# Side-chain swaps at a nanobody–methyltransferase interface

## The starting interface

The starting design is a 125-residue nanobody that lays its CDR3 along a strand of a Streptomycetaceae methyltransferase type 11 domain-containing protein. All structures are computer models, and binding effects are predicted from them rather than measured.

Target: MAEARRVLCPGGRIVLVGQDWDAVMVDSDDAELTRTIVHARADLLSAPRAGRQYRNLLLNGGFDDVTVEVHTSVFTDPAMLALPTMLVERACTSGAVGRDQADEWLAEQRRRAEADRFLIALPFFVAAASA

Starting nanobody: EVQLQASGGGFVQPGGSLRLSCAASGYTFSIPMVGWFRQAPGKEREFVSAILIFPRGTTYYADSVKGRFTISRDNSKNTVYLQMNSLRAEDTATYYCAPATGVLIGAPGSLNKYWGQGTQVTVSS

Co-folded model of the target and the binder:
């Protein structure tokens, strides 16, 4: 952060955008398994919650005019089944859920998509500041 | 894993137009922002424009291109476009698109370390 502040011209701006993978929302009949899947996959990332930390990162870096917003993107298109597929595969490979659990959970998500009832939401933090 | 490929460069006369494309493949839900950058021979790579892919299409521009360049997205095609109008000789550069979690507006470069292949834009009489 300090290096980024130094290279910006006076009045220059920085914009940071990041997901919060700990807060992925998946509509499912099995809430407990869903929480396990989401958190197990988040635990594999080096910075799963980076977005929620951006405001303090910018403030601690000495930037001015720090703003932050969070916007949650909603995915209902069956093409986005790639997202829950990635979540459950990583959770299963990590050992947090069994193969049979993972297969059944994903089968529910596919049935939801076929019935136009699939929903995942993912928060994105947008932070901005001036040098 | 996501890969971005820039294309659409070419030769134009001053005052002309070009549209660049940045096509994404892989886990596109993992790219919150796409940035366009350019590098002229002997100069540092500089920020041109950026667009938020999620959650909404907020756009950012370097002062030198405001009013002449327009960035847009087509999420159904996983593609970002840079429409470049009123081109000038100083716009001659290799143009790169890259996934970004941060952009520096008013400074060279980005927070990214890796750059894919670019597309050449040459504006000359």
């Amino acid at each position: 952060m300090a290096e980024a502040r130094r290279v910006l011209c006076p009045g220059g701006r920085i914009v940071l955008v990041g997901q919060d993978w700990d807060a992925v929302m998946v509509d499912s009949d099995d809430a407990e398994l869903t929480r396990t899947i989401v958190h197990a996959r988040a635990d594999l990332l080096s910075a799963p919650r980076a977005g929620r930390q951006y405001r303090n990162l910018l403030l601690n870096g000495g930037f001015d005019d720090v703003t932050v917003e969070v916007h949650t993107s909603v995915f209902t298109d069956p093409a986005m089944l790639a997202l829950p597929t990635m979540l459950v595969e990583r959770a299963c490979t990590s050992g947090a859920v069994g193969r049979d659990q993972a297969d059944e959970w994903l089968a529910e998500q596919r049935r939801r998509a076929e019935a136009d009832r699939f929903l995942i939401a993912l928060p994105f933090f947008v932070a901005a500041a001036s040098a | 894993e996501v890969q971005l490929q820039a294309s659409g460069g070419g030769f134009v006369q001053p005052g002309g137009s070009l549209r660049l494309s940045c096509a994404a493949s892989g886990y596109t839900f993992s790219i919150p922002m796409v940035g366009w950058f350019r590098q002229a021979p002997g100069k540092e790579r500089e920020f041109v424009s950026a667009i938020l892919i999620f959650p909404r299409g907020t756009t950012y521009y370097a002062d030198s291109v405001k009013g002449r360049f327009t960035i847009s997205r087509d999420n159904s095609k996983n593609t970002v476009y840079l429409q470049m109008n009123s081109l000038r000789a100083e716009d001659t550069a290799t143009y790169y698109c890259a996934p970004a979690t941060g952009v520096l507006i008013g400074a060279p470069g980005s927070l990214n370390k890796y750059w894919g292949q670019g597309t050449q834009v040459t504006v000359s009489s």

Numbering is sequential along each chain, and residues belong to the nanobody unless assigned to the target. In CDR3, Thr101, Val103 and Ile105 form backbone hydrogen bonds with target Val17, Val15 and Arg13, respectively. In CDR1, Tyr27 and Phe29 rest against the target helix bearing Met86, while CDR2 covers target His71, Phe124 and Val126.

## The CDR3 strand and CDR2

Pro32Thr/Val103Asp/Ala107Thr has much lower predicted affinity than the start. No reliable pose emerges, so the cause is unclear. Pro32 originally lies against target Val17 and Phe124, and Ala107 against target Val7 and Leu8, nonpolar surfaces that may suit polar replacements poorly.

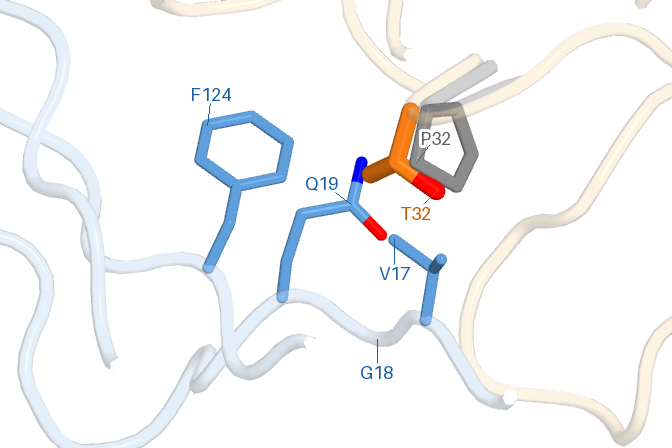
Pro32Thr near target Val17 and Phe124, with the old side chain gray, the new one orange and target residues blue. Throughout, dashed lines are the polar contacts of just the one model drawn; the description keeps to bonds found in a majority of the models.

Val103Lys/Leu111Phe is expected to reduce affinity greatly. Phe111 reaches target Val7, but positions 101 and 103 both lose their backbone bonds. A charge beside target Val15 plausibly disrupts the strand pairing.

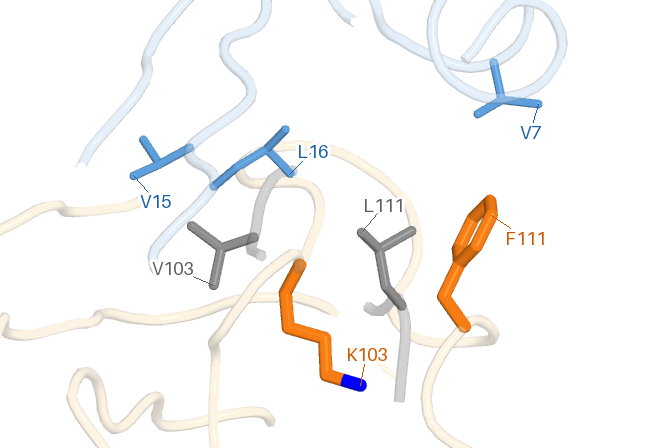
Val103Lys/Leu111Phe near target Val7, Val15 and Leu16.

Ile53Ser/Phe54Asn is expected to enhance affinity and becomes the running best. Position 54 leaves target Phe75 and Phe124 for target His71, a reasonable partner for an amide, while Ser53 only grazes the surface. Val103 gains packing against target Val15, but other contacts disappear, leaving the source of the gain uncertain.

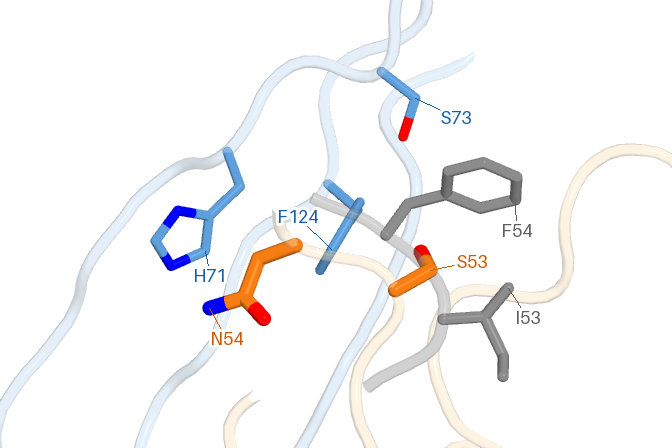
Ile53Ser/Phe54Asn near target His71, Ser73 and Phe124, with the old binder superposed on the new pose.

## CDR1 and the strand pairing

With Ser30Thr/Ile105Pro, predicted affinity is much lower. Position 30 moves from target Phe75 to target Trp21, and position 105 loses its backbone bond to target Arg13. Proline lacks an amide hydrogen and constrains the backbone, which probably suits a paired strand poorly.

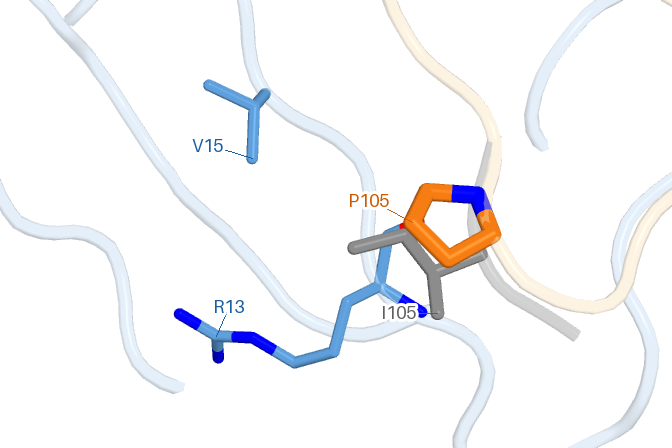
Ile105Pro near target Arg13 and Val15.

Thr101Val/Ile105Arg/Gly106His is expected to hurt badly. The swaps alter two residues that pair with target Val17 and Arg13, along with a flexible glycine. Without a dependable pose, their effects cannot be traced.

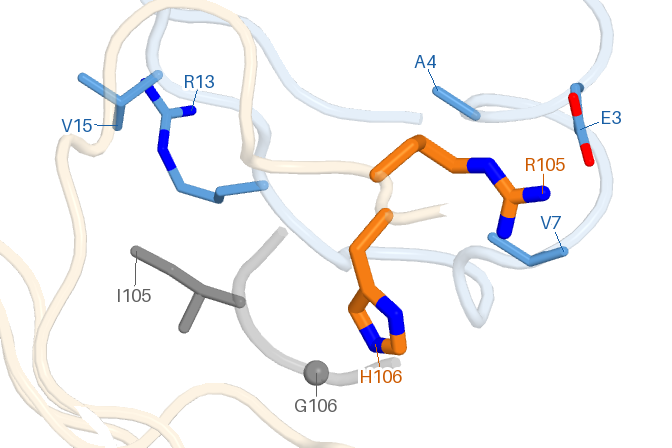
Ile105Arg/Gly106His superposed on the earlier pose, near target Val7, Arg13 and Val15.

Ser30Phe/Leu52Pro/Leu104Asn lowers predicted affinity sharply, and its placement is also unresolved. In the running best, Leu52 meets target Val126 and Leu104 meets target Leu8 and Ile14, so lost hydrophobic packing may contribute.

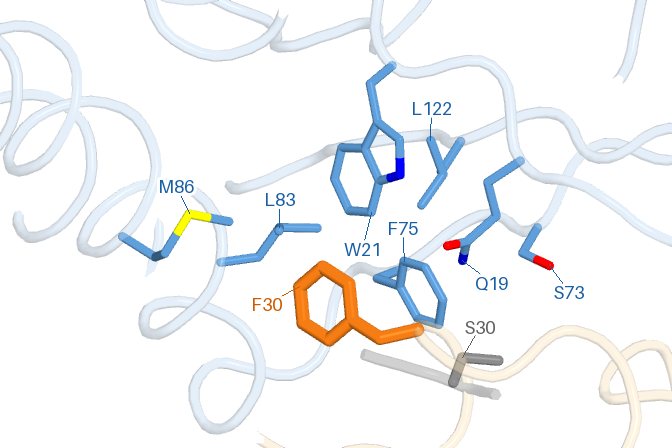
Ser30Phe superposed on the earlier pose, near target Gln19, Trp21 and Phe75.

Tyr27Arg/Pro32Leu/Gly106Met is expected to reduce affinity greatly. Arg27 loses the tyrosine's contact with target Ala82, while Leu32 adds target Gly18. The pose shifts: Met106 bonds to target Arg13, Gly102 replaces Thr101 opposite target Val17, and Val103 releases target Val15. This slipped pairing may outweigh any added packing.

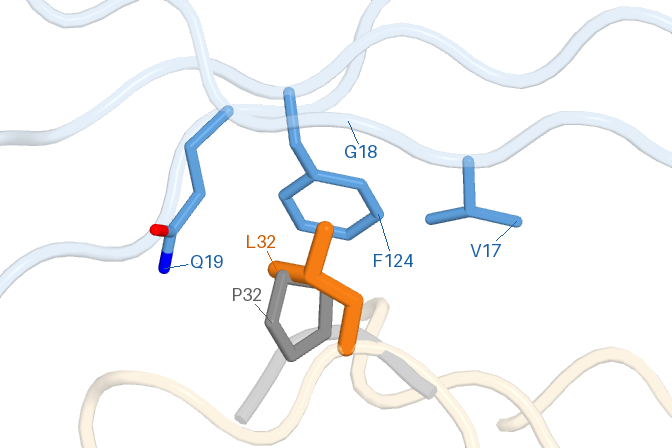
Pro32Leu near target Val17, Gly18, Gln19 and Phe124.

For Thr101Met/Ala107Phe, predicted affinity is lower. Met101 keeps the backbone bond to target Val17. Phe107 stays on target Leu8 but trades target Val7 for target Gly12 and Arg13, suggesting that the ring does not fit where alanine sits.

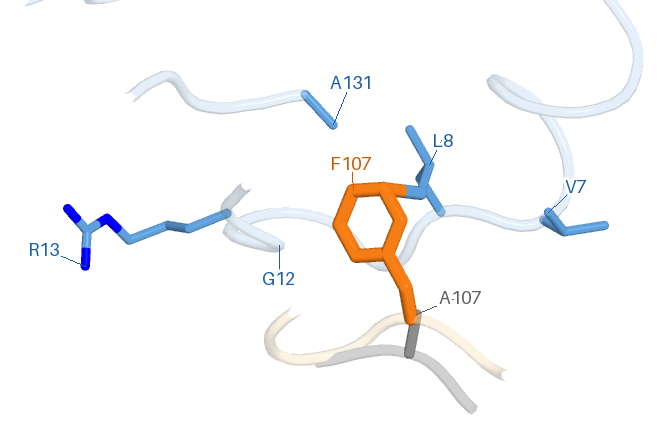
Ala107Phe near target Val7, Leu8, Gly12 and Arg13.

Pro32Ile/Val103Ile has higher predicted affinity, and both swaps are carried forward. Ile32 retains target Val17, Gln19 and Phe124 and adds target Gly18, while Ile103 preserves both bonding and packing with target Val15. Phe29 gains target Trp21 and Phe75, plus a hydrogen bond to target Gln19. The isoleucines, which favor extended backbones, may fill the interface better without disturbing the pairing.

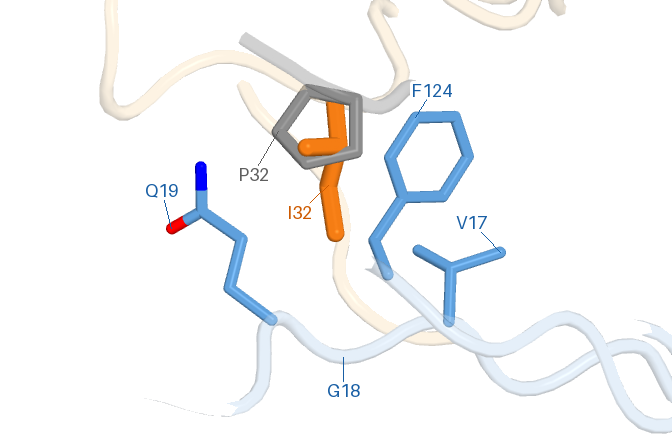
Pro32Ile near target Val17, Gly18, Gln19 and Phe124.

## The two ends of the CDR3 strand

Ser30His/Thr101Val/Gly106Ile is expected to hurt severely. His30 reaches target Met80, and Ile106 exchanges glycine's backbone bond to target Cys9 for packing against target Val15. The nanobody shifts and loses its strand bonds at 101, 103 and 105, a likely reason for the drop.

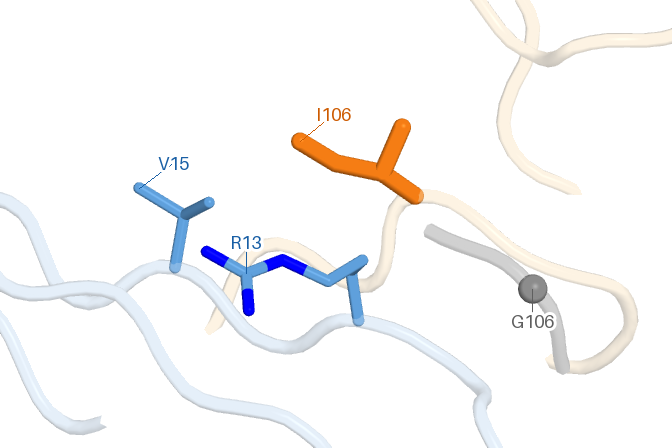
Gly106Ile near target Arg13 and Val15, with the old binder superposed on the new pose.

Asn54Trp/Thr101Arg/Gly106Ser is expected to reduce affinity. Arg101 maintains the bond to target Val17, but Trp54 leaves target His71 for target Ser73 and Phe124, and Ser106 loses the bond to target Cys9. Either departure could matter.

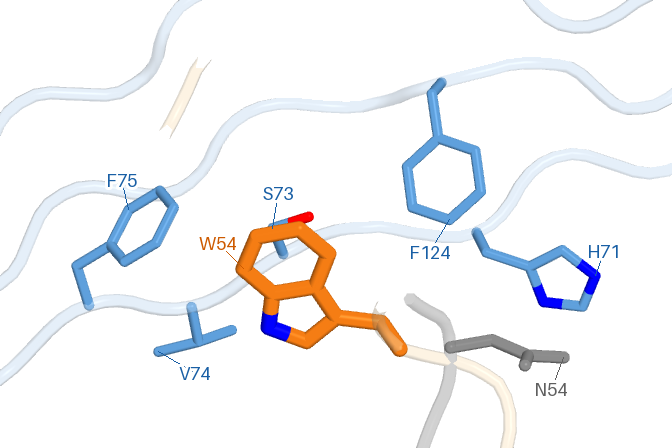
Asn54Trp near target His71, Ser73 and Phe124.

The Ser30Tyr/Gly102Arg/Gly106Ile mutant has far lower predicted affinity. Tyr30 bonds to target Arg41, Arg102 to target Val17 and Ala47, and Ile106 to target Arg13. However, the pose moves and the backbone bonds at 101 and 103 break. The new bonds apparently cannot compensate for losing the original alignment.

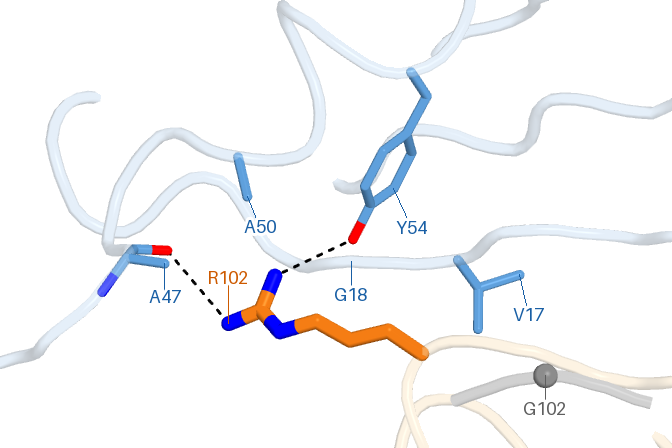
Gly102Arg near target Val17 and Ala47, with the old binder superposed on the new pose.

Ser53Phe/Thr101Arg/Pro108Gly is expected to help and becomes the running best. As before, position 53 only brushes target Phe124, position 101 pairs with target Val17, and position 108 has no stable partner. Ile105 gains packing against target Arg13, but it also does so in the earlier Arg101 mutant, so the contacts do not explain the improvement.

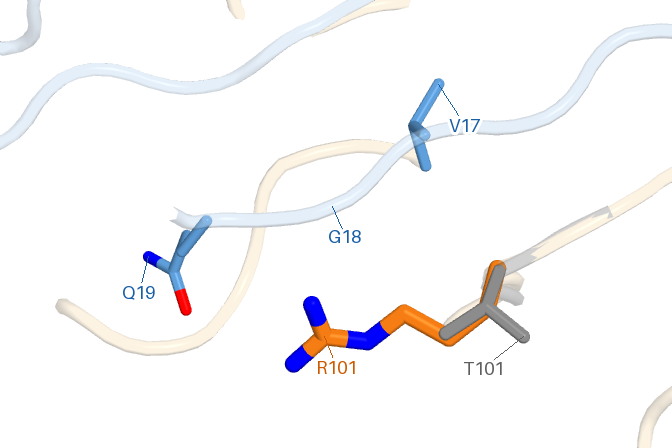
Thr101Arg near target Val17, Gly18 and Gln19.

## The flanking helices and target Arg13

With Ser30Gly/Gly106Asn/Ala107Gly, predicted affinity is lower. Gly30, like serine, hardly engages the target. Asn106 and Gly108 gain backbone bonds to target Cys9 and Val7, respectively, but position 107 loses its packing against target Val7 and Leu8. The missing methyl group and added flexibility may cost more than the bonds return.

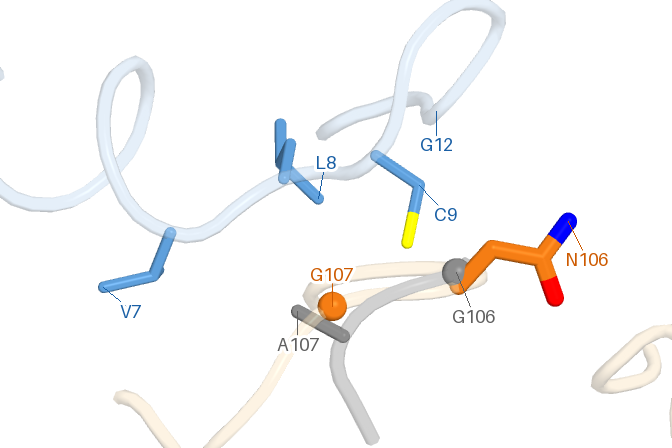
Gly106Asn/Ala107Gly near target Val7, Leu8 and Cys9.

Leu104Lys/Leu111Ile leaves predicted affinity about the same and is not retained. Lys104 keeps target Leu8, presumably through its aliphatic stem, but loses target Ile14. Ile111 picks up that residue, perhaps compensating.

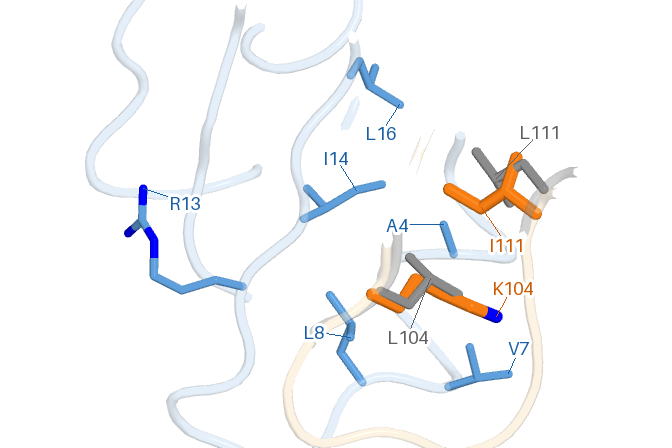
Leu104Lys/Leu111Ile near target Leu8, Ile14 and Leu16.

Tyr27Ile/Ile105Val is expected to hurt. Val105 preserves bonding and packing with target Arg13, whereas Ile27 loses target Met86. The missing aromatic ring is the more visible explanation, although the swaps are not tested separately.

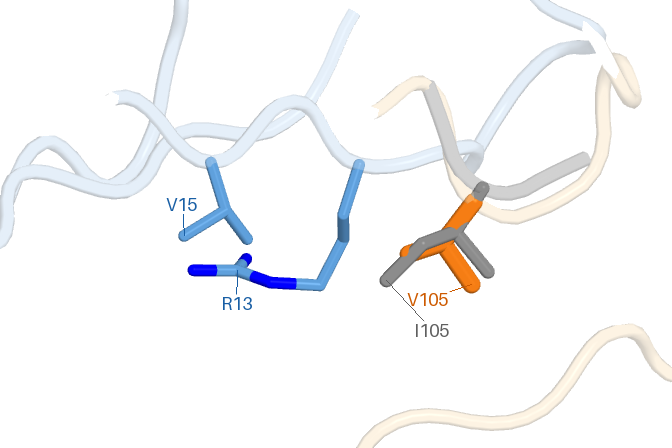
Ile105Val near target Arg13 and Val15.

Phe29Tyr/Asn54Asp/Gly102Leu makes little difference to predicted affinity, and the running best stands. Tyr29 keeps all of phenylalanine's partners except target Met80, and Asp54 stays against target His71. Leu102 adds packing with target Ile14 and Leu16, without a net benefit for the mutant.

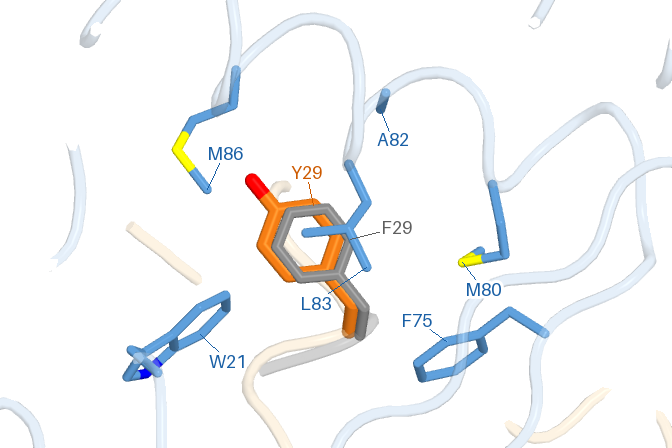
Phe29Tyr near target Trp21, Phe75, Met80 and Met86.

Tyr27Met/Phe53His/Ile105Asp is expected to reduce affinity. Asp105 adds a salt bridge to its existing contacts with target Arg13, position 53 remains peripheral, and Met27 loses target Met86. The ion pair may not repay the cost of desolvating aspartate and removing tyrosine.

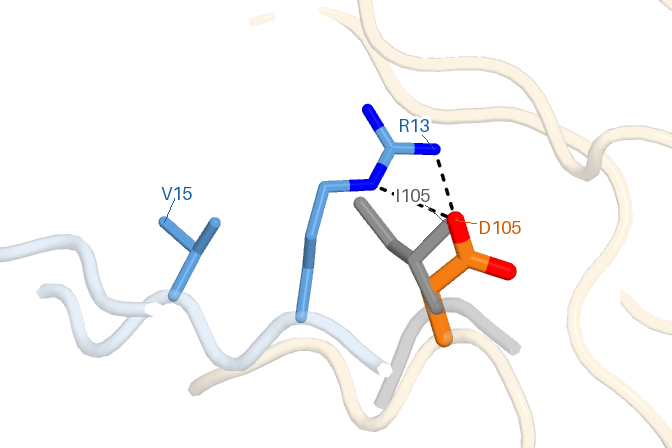
Ile105Asp near target Arg13 and Val15.

## The whole interface

The best design overall carries Pro32Ile/Ile53Phe/Phe54Asn/Thr101Arg/Val103Ile/Pro108Gly. Its predicted affinity is much higher than that of the start, and its interface is modelled with confidence.

Final nanobody: EVQLQASGGGFVQPGGSLRLSCAASGYTFSIIMVGWFRQAPGKEREFVSAILFNPRGTTYYADSVKGRFTISRDNSKNTVYLQMNSLRAEDTATYYCAPARGILIGAGGSLNKYWGQGTQVTVSS

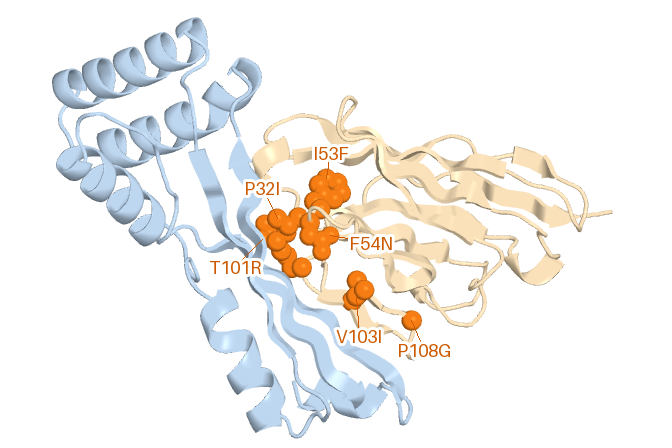
The final complex, with the target pale blue, the nanobody pale orange and side chains that differ from the start as orange spheres.

The predictions chiefly favor a CDR3 whose positions 101, 103 and 105 stay paired with target Val17, Val15 and Arg13. Threonine, methionine and arginine can all hold the bond at 101, while 103 appears to prefer a branched hydrophobic residue and isoleucine remains the choice at 105. Leu104 and a small Ala107 cover the nonpolar patch around target Leu8.

Elsewhere, they favor tyrosine at 27 against target Met86, an aromatic ring at 29 among target Trp21, Phe75 and Leu83, isoleucine at 32 over target Val17, and a small polar side chain at 54 beside target His71.

They disfavor charge at 103, proline at 105 and replacement of Tyr27, Ser30, Ala107 or Gly106, where large side chains accompany shifted or unresolved poses. Because every mutant combines swaps, these individual preferences are inferences. Across the series, extra contacts bring no predicted gain when the original strand pairing is lost.